A tryptophan, paired with a second one in a loop near the start of the chain, marks one edge of a binding site on a bacterial GRAM domain-containing protein. The site continues across several strands, a short helix and a glycine-rich loop. The binder is a 67-residue minibinder that presents two helices to this surface. All structures and binding outcomes here are computed, not measured.

Target sequence: MKIGDWWLAKQDALINETVEWSFFANRSQSANRAVGGKLFVTNKRLLFSPHYFDYILNGKIWQTELRNVRQIGVLKKGGDVFGGGLRDRLRIDLRDGQTELFVVNNLTKIVERLRSTIIEKE

Starting binder: LALLIILIALIPLLDMQAEAVAEYIEERRRREREGGSIEEAEREFMQTLRDNRDMYLDYIYTNIKNL

This is the structural model for those sequences.
Amino acid sequence: MKIGDWWLAKQDALINETVEWSFFANRSQSANRAVGGKLFVTNKRLLFSPHYFDYILNGKIWQTELRNVRQIGVLKKGGDVFGGGLRDRLRIDLRDGQTELFVVNNLTKIVERLRSTIIEKE
Amino acid sequence: LALLIILIALIPLLDMQAEAVAEYIEERRRREREGGSIEEAEREFMQTLRDNRDMYLDYIYTNIKNL
């Protein structure tokens, strides 16, 4: 069974995994590389699947298990002096110290919903 | 190279806008059945289109700014 639309990089679903919701997201892969795609929120993990064109141009699939997410927050535009974009970004802090940044619509609502998901899975 | 990135990225933008149109049509029909405000649904739809455009512009800016 595969997760992803026809023009996304597809990935195999885990055993007993269901997609609860998803949203368009641009992942900040580096200061000069944004990768377009969708972030899928499942009962087990967060999974970012790039659009096929970004995927073949070295856009990477990214994922983390829900238990590895330490905090969900926001990075204000201009707060990252060297890597800032035109928009505030969704910030996902992992327990291993990594931070992931995504440009999304409805940022405030997405942050609230993700925080509820992380709390419920604890 | 930059122009190709812009043109290729229009495909996901069009997909986002098509999804916004579909959602608006469903919301408008629901409000017509249930007596809600059509004007509010139109404002939310137009805001969604602008947000999708701004997301696309951020993508372009990030990928082109140092070419």

At the outset, the binder's first helix lies against the target's W7, F24, H51 and F53, while its second runs from the target's N105 past N26 to A34. Each step makes substitutions in the incumbent, the best design so far, and is judged against it.

The P12->T + D15->E + Y56->M + T62->V variant is predicted to gain considerable affinity and becomes the incumbent. In the first helix, T12 gives up proline's packing on the target's W7 and H51, but the longer E15 reaches both W6 and W7. In the second, M56 only grazes the target's N26, and V62 keeps threonine's contacts with N32 and A34. The binder's E19 also gains a salt bridge to the target's K38. Removing a helix proline may help, though no substitution can be credited alone.

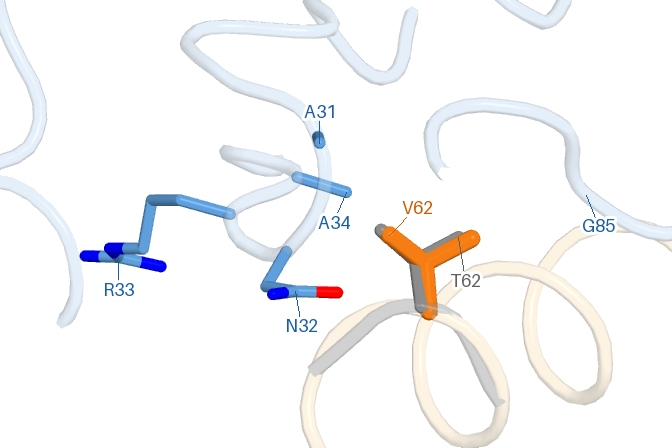
T62->V beside the target's N32 and A34, with the old side chain gray, the new one orange and target residues blue. Each close-up shows one of several predicted models, with close polar atoms joined by dashes; the text counts only contacts that most of the models share.

From what the model says, E15->D + Y59->F + N63->F + N66->S likely diminishes binding sharply. Without its hydroxyl, F59 cannot hydrogen-bond to the target's D54. F63 and S66 give up hydrogen bonds to the target's A34 backbone and N32, and the shorter D15 leaves W6 while bonding to H51. The polar links lost along the second helix are a plausible cause.

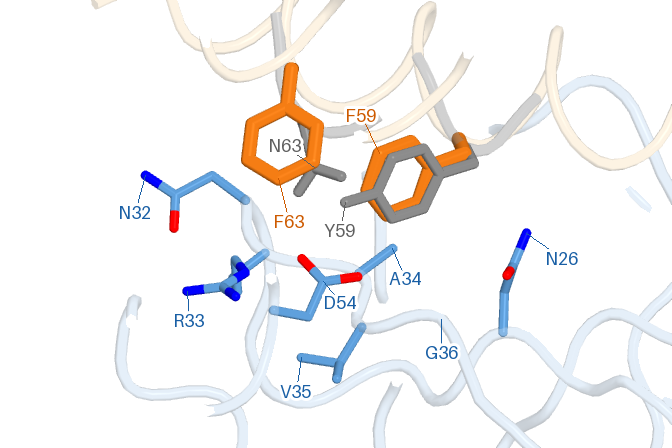
Y59->F and N63->F near the target's N26, A34 and D54.

For E15->Y + N66->E, the predicted call is worse. Y15 hydrogen-bonds to the target's W7 and reaches F24, but leaves W6. E66 still touches the target's N32 without the hydrogen bond asparagine made, perhaps because a carboxylate can only accept such bonds, whereas an amide can also donate them.

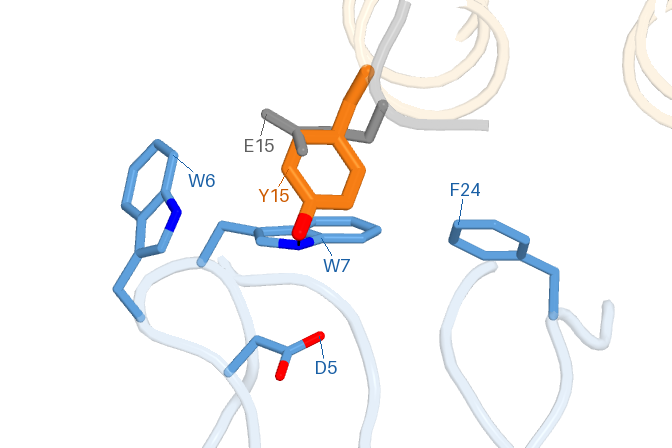
E15->Y with the target's W6, W7 and F24.

Once E19->Q + D51->E + D58->S + Y59->E is introduced, the binder is expected to bind much more loosely. Neutral Q19 loses the salt bridge to the target's K38, and S58 loses the hydrogen bond to its L86 backbone. E51 shifts from the target's N105 to R87. E59 bonds to the target's N26 but brings a negative charge up to D54, probably turning an attraction into a repulsion.

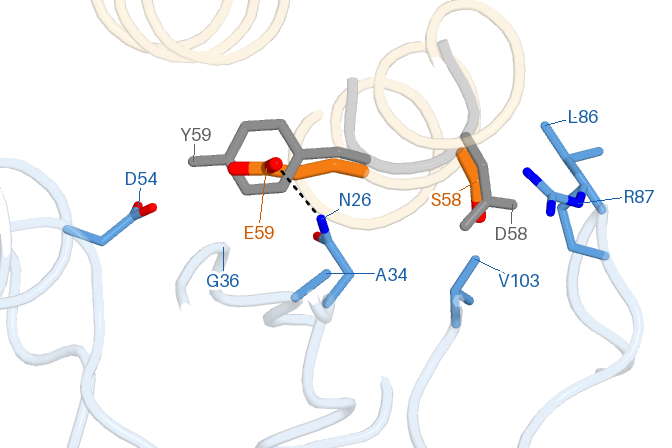
Y59->E and D58->S near the target's D54, L86 and R87.

As far as predicted binding goes, M55->L + N63->D is detrimental. L55 stays against the target's V103, V104 and N105 but no longer reaches F24 or A25. D63 keeps the bond to the target's A34 backbone and adds a salt bridge to R33, yet it also sits near the acidic D54, which may offset that gain.

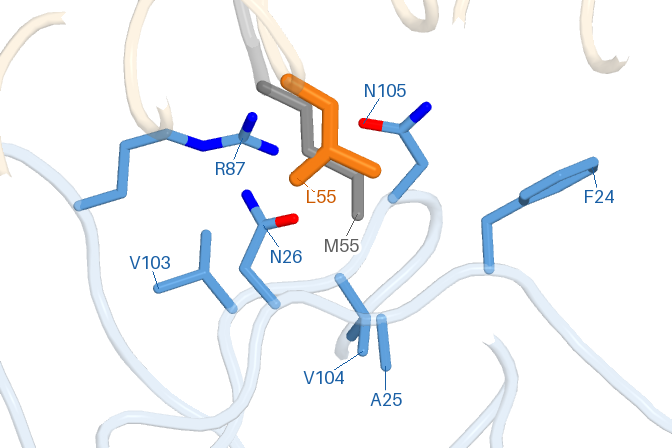
M55->L among the target's F24, N26 and V103.

The I8->V + E19->L variant is expected to lose affinity. Though smaller, V8 retains isoleucine's contacts with the target's H51, F53 and D54. The clearer change is at L19, which cannot pair with the target's K38 and only brushes F24, suggesting that leucine offers little in exchange for the lost charge.

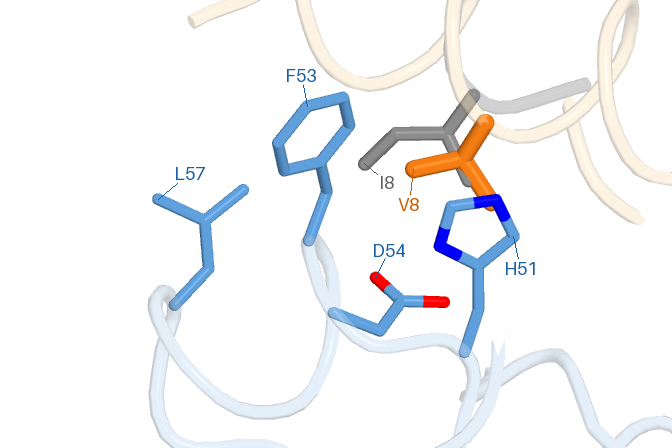
I8->V against the target's H51, F53 and D54.

By the model's account, E19->R + Y59->H likely weakens binding greatly. R19 sets a positive charge beside the target's K38, where glutamate formed a salt bridge. H59 still hydrogen-bonds to the target's D54 and adds a bond to the A34 backbone, but its smaller ring loses V35 and G36. Both repulsion and reduced packing could contribute.

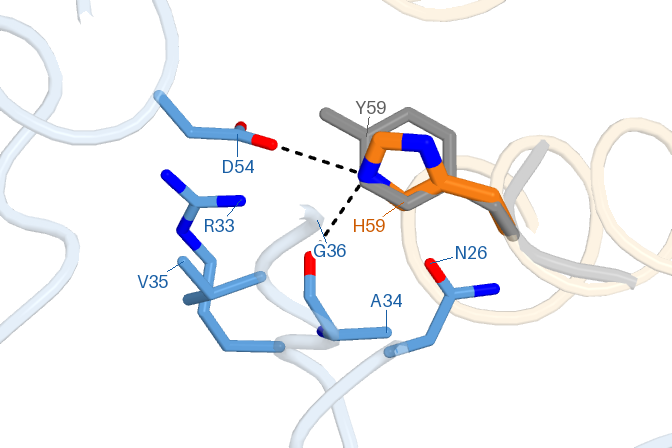
Y59->H with the target's A34, V35, G36 and D54.

For L4->I + M55->I, the computed call is no real difference, and the incumbent stays. I4 makes only faint contact with the target's L57, on which leucine rested. I55 lets go of the target's F24 and A25 but keeps V103 through N105 and adds R87. Methionine's full reach is apparently dispensable.

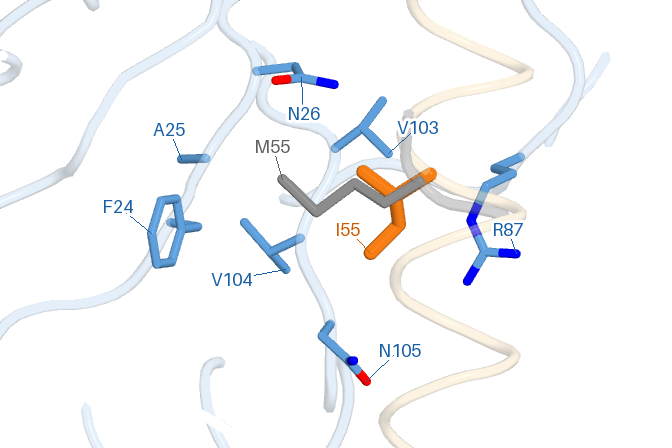
M55->I near the target's R87, V103 and V104.

With M55->R + D58->M in place, the binder is predicted to hold the target far more loosely. R55 hydrogen-bonds to the target's N105, but leaves F24 and A25 and carries a charge in among valines. M58 touches more of the target, including G84 and V103, yet cannot make aspartate's hydrogen bond to the L86 backbone. Each side chain seems mismatched to its surroundings.

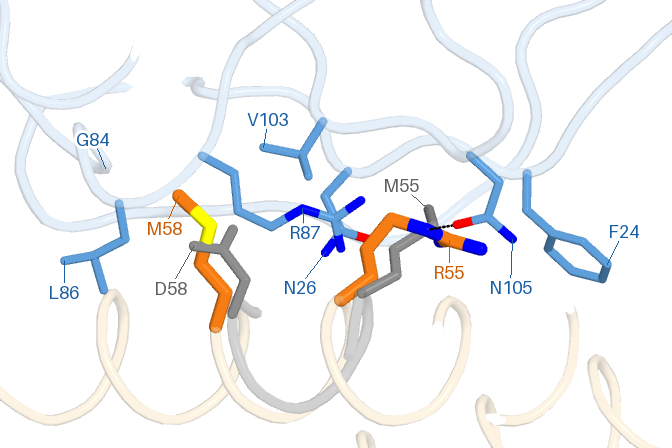
M55->R and D58->M near the target's L86, R87 and V103.

In terms of modelled binding, T12->N + Y61->Q is detrimental. N12 settles against the target's H51, which threonine scarcely met. Q61 keeps the target's L86 but loses G85. Glycine leaves the backbone exposed, and a flat aromatic ring may cover it better than a flexible amide does.

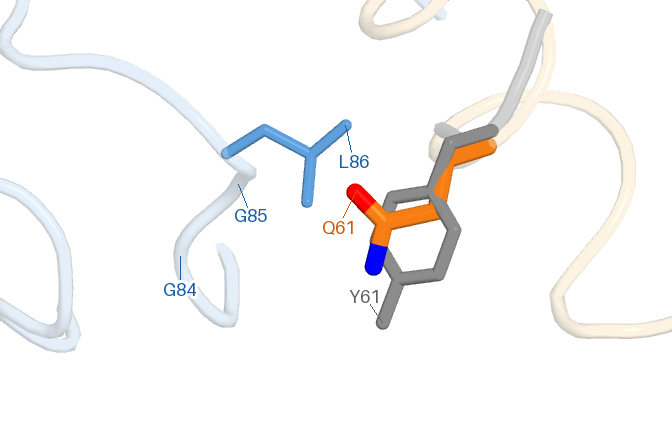
Y61->Q beside the target's G85 and L86.

The N52->Q + M55->F variant is predicted to lose affinity. One extra methylene leaves Q52 without asparagine's hydrogen bond to the target's N105. F55 touches the same target residues as methionine, but the backbone hydrogen bond to N26 disappears, possibly because the rigid ring displaces the helix.

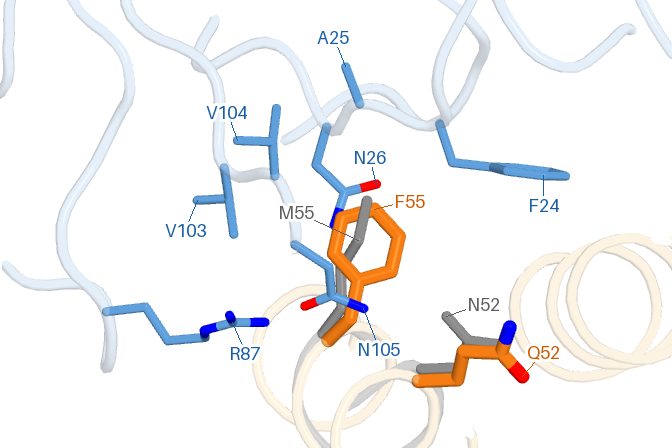
M55->F and N52->Q near the target's N26 and N105.

The model suggests that D58->N + Y59->L diminishes binding. N58 remains by the target's R87 but loses L86 and its backbone hydrogen bond. L59 preserves packing on the target's N26, A34 and V35, though it misses G36 and has no polar group for D54. Hydrophobic contact alone seems an incomplete replacement for tyrosine.

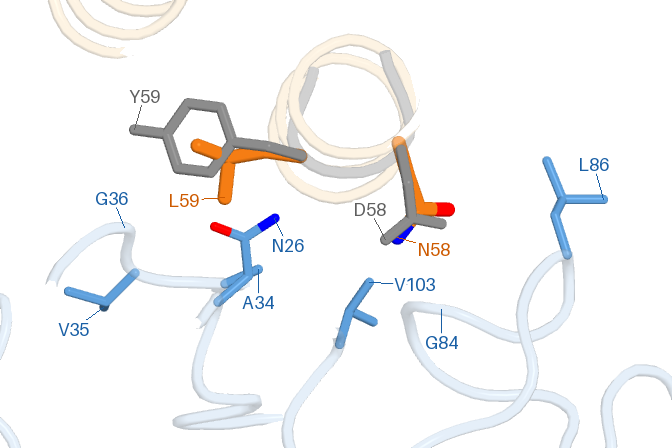
Y59->L and D58->N near the target's A34, V35 and L86.

For I8->L + K65->Y, the predicted call is much worse. L8 keeps the target's F53 and D54 but loses H51. Just beyond the second helix, K65 hydrogen-bonds to the backbone of the target's A31, F82 and G84, whereas Y65 finds no lasting contact. Lysine's flexible, amine-tipped chain probably suits these loop carbonyls in a way tyrosine cannot.

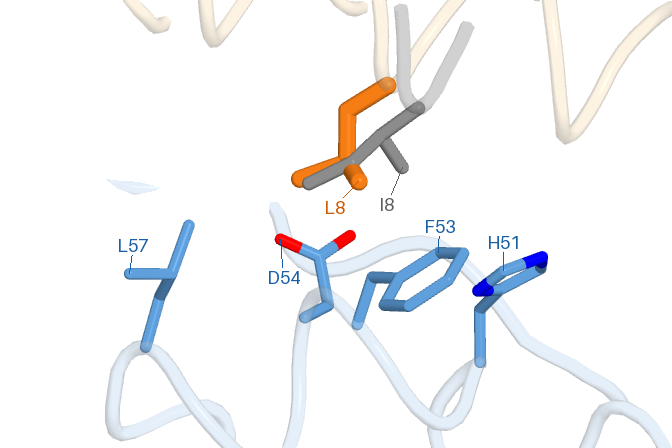
I8->L against the target's H51, F53 and D54.

Once L1->F + A22->R is introduced, the binder is expected to bind more tightly, and this variant becomes the incumbent. At the binder's N-terminus, F1 lies on the target's L57, where leucine had no stable contact. Position 22 stays clear of the target before and after. The binder's T12 and E15 also pack against the target's F24, while E19 leaves it. Added hydrophobic contact may explain the gain, although an indirect effect of R22 is possible.

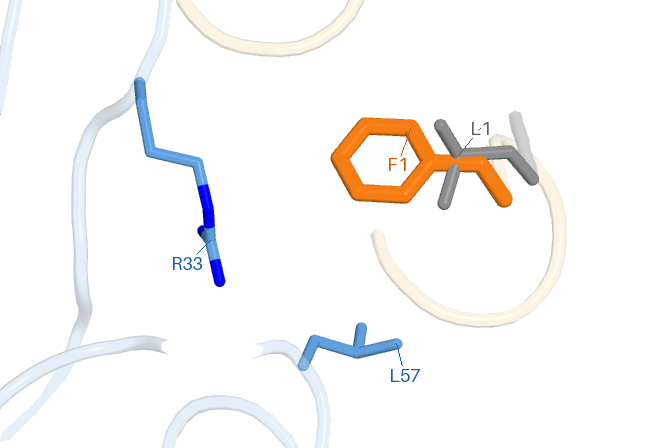
L1->F with the target's L57 and R33.

As far as predicted binding goes, M55->Q + D58->F is detrimental. Q55 forms hydrogen bonds to the target's V103 and N105 but withdraws from F24 and A25. F58 spreads over the target's G84, L86, R87 and V103 at the price of the L86 backbone bond. The binder's K65 also loses its bonds to the target's A31 and G84, so the ring may disturb the fit of these loops.

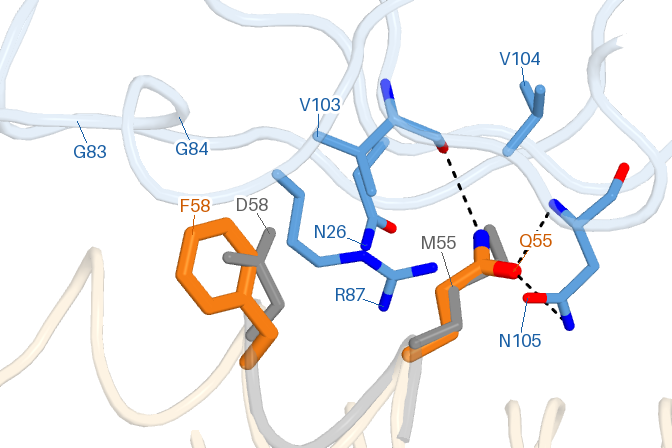
M55->Q and D58->F near the target's G84, R87, V103 and N105.

The E19->R + D51->E + D58->T + Y59->H variant is expected to lose much of its affinity. Its placement on the target is too uncertain for new contacts to be read. In the incumbent, D51 is peripheral, but E19, D58 and Y59 engage the target's K38, L86 and D54 respectively, and changing all three may remove too much support.

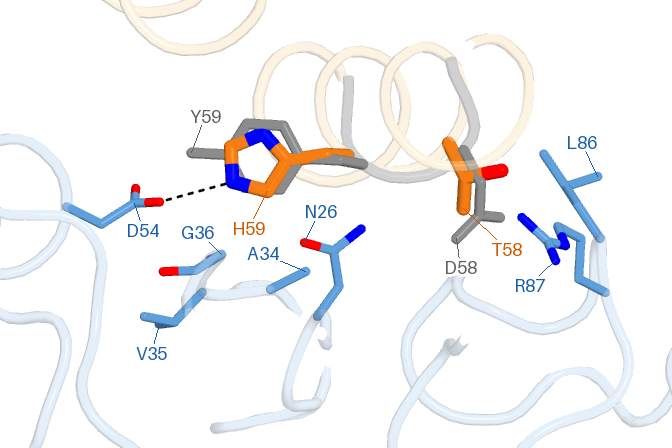
Y59->H and D58->T with the target's D54, L86 and R87.

From what the model says, L4->V + Y59->H likely diminishes binding severely. The shorter V4 hardly reaches the target's L57, and the binder's F1 loses that contact too. H59 again bonds to the target's D54 and A34 while missing V35 and G36. Since E19 is unchanged here, the result suggests that tyrosine's packing matters alongside its hydrogen bond, though V4 may share the cost.

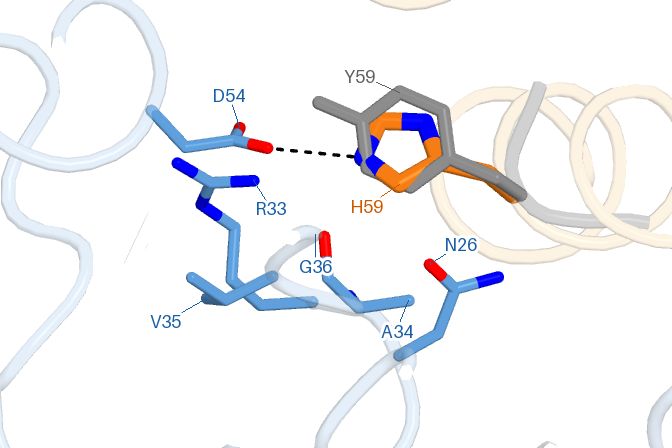
Y59->H near the target's V35, G36 and D54.

For D58->N + Y59->E, the computed call is far worse. This time N58 preserves aspartate's contacts with the target's L86 backbone and R87. E59 loses the target's V35 and G36 and faces D54 with a like charge, making it the likelier cause.

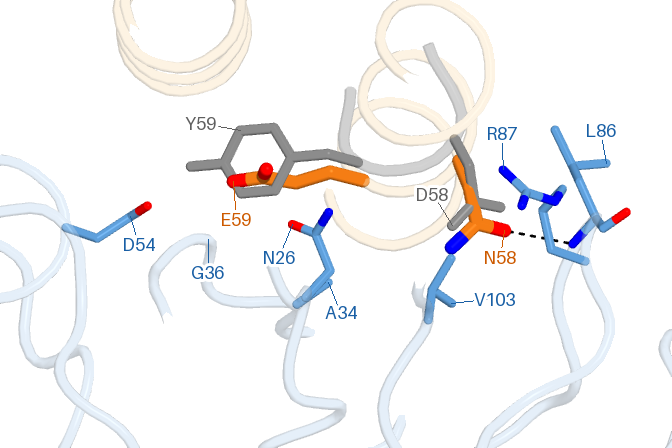
Y59->E and D58->N near the target's D54, L86 and R87.

With I8->Y + E15->F + Y59->N + Y61->I in place, the binder is predicted to bind much more weakly. Y8 loses the target's H51, and F15 packs on both tryptophans but gives up glutamate's hydrogen bond to W6. The short N59 bonds to the target's A34 backbone without reaching D54, and I61 loses G85. Both helices shed contacts, so the cost is probably shared.

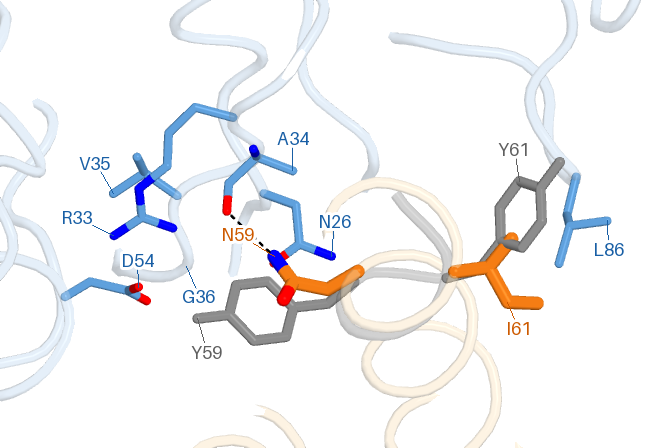
Y59->N and Y61->I near the target's A34, D54 and L86.

The best design overall carries L1->F + P12->T + D15->E + A22->R + Y56->M + T62->V. Its modelled interface is confident, and its predicted binding is far better than that of the starting design.

Final binder: FALLIILIALITLLEMQAEAVREYIEERRRREREGGSIEEAEREFMQTLRDNRDMMLDYIYVNIKNL

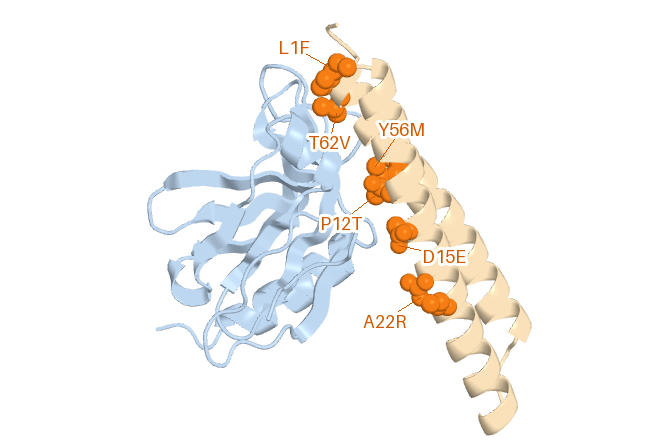
The final complex, with the target pale blue, the binder pale orange and side chains that differ from the start as orange spheres.

Because the substitutions come in groups, what this target wants must be inferred from recurring patterns. On the binder's second helix, the predictions favor tyrosine at 59, whose ring covers the target's strand from A34 to G36 while its hydroxyl reaches D54; every variant replacing it fares worse. They favor a hydrophobic side chain such as methionine or isoleucine at 55, aspartate at 58 for the target's L86 backbone, and tyrosine at 61 against the glycine-rich loop. Asparagines at 52, 63 and 66 and lysine at 65 supply the surrounding hydrogen bonds.

At the binder's N-terminus and first helix, the predictions favor hydrophobic residues at 1, 4 and 8 against the target's F53 and L57, glutamate at 15 beside the tryptophans, and glutamate at 19 opposite K38. They disfavor negative charge near the target's D54, positive charge near K38, and larger hydrophobic side chains that add contact at the expense of a well-placed hydrogen bond.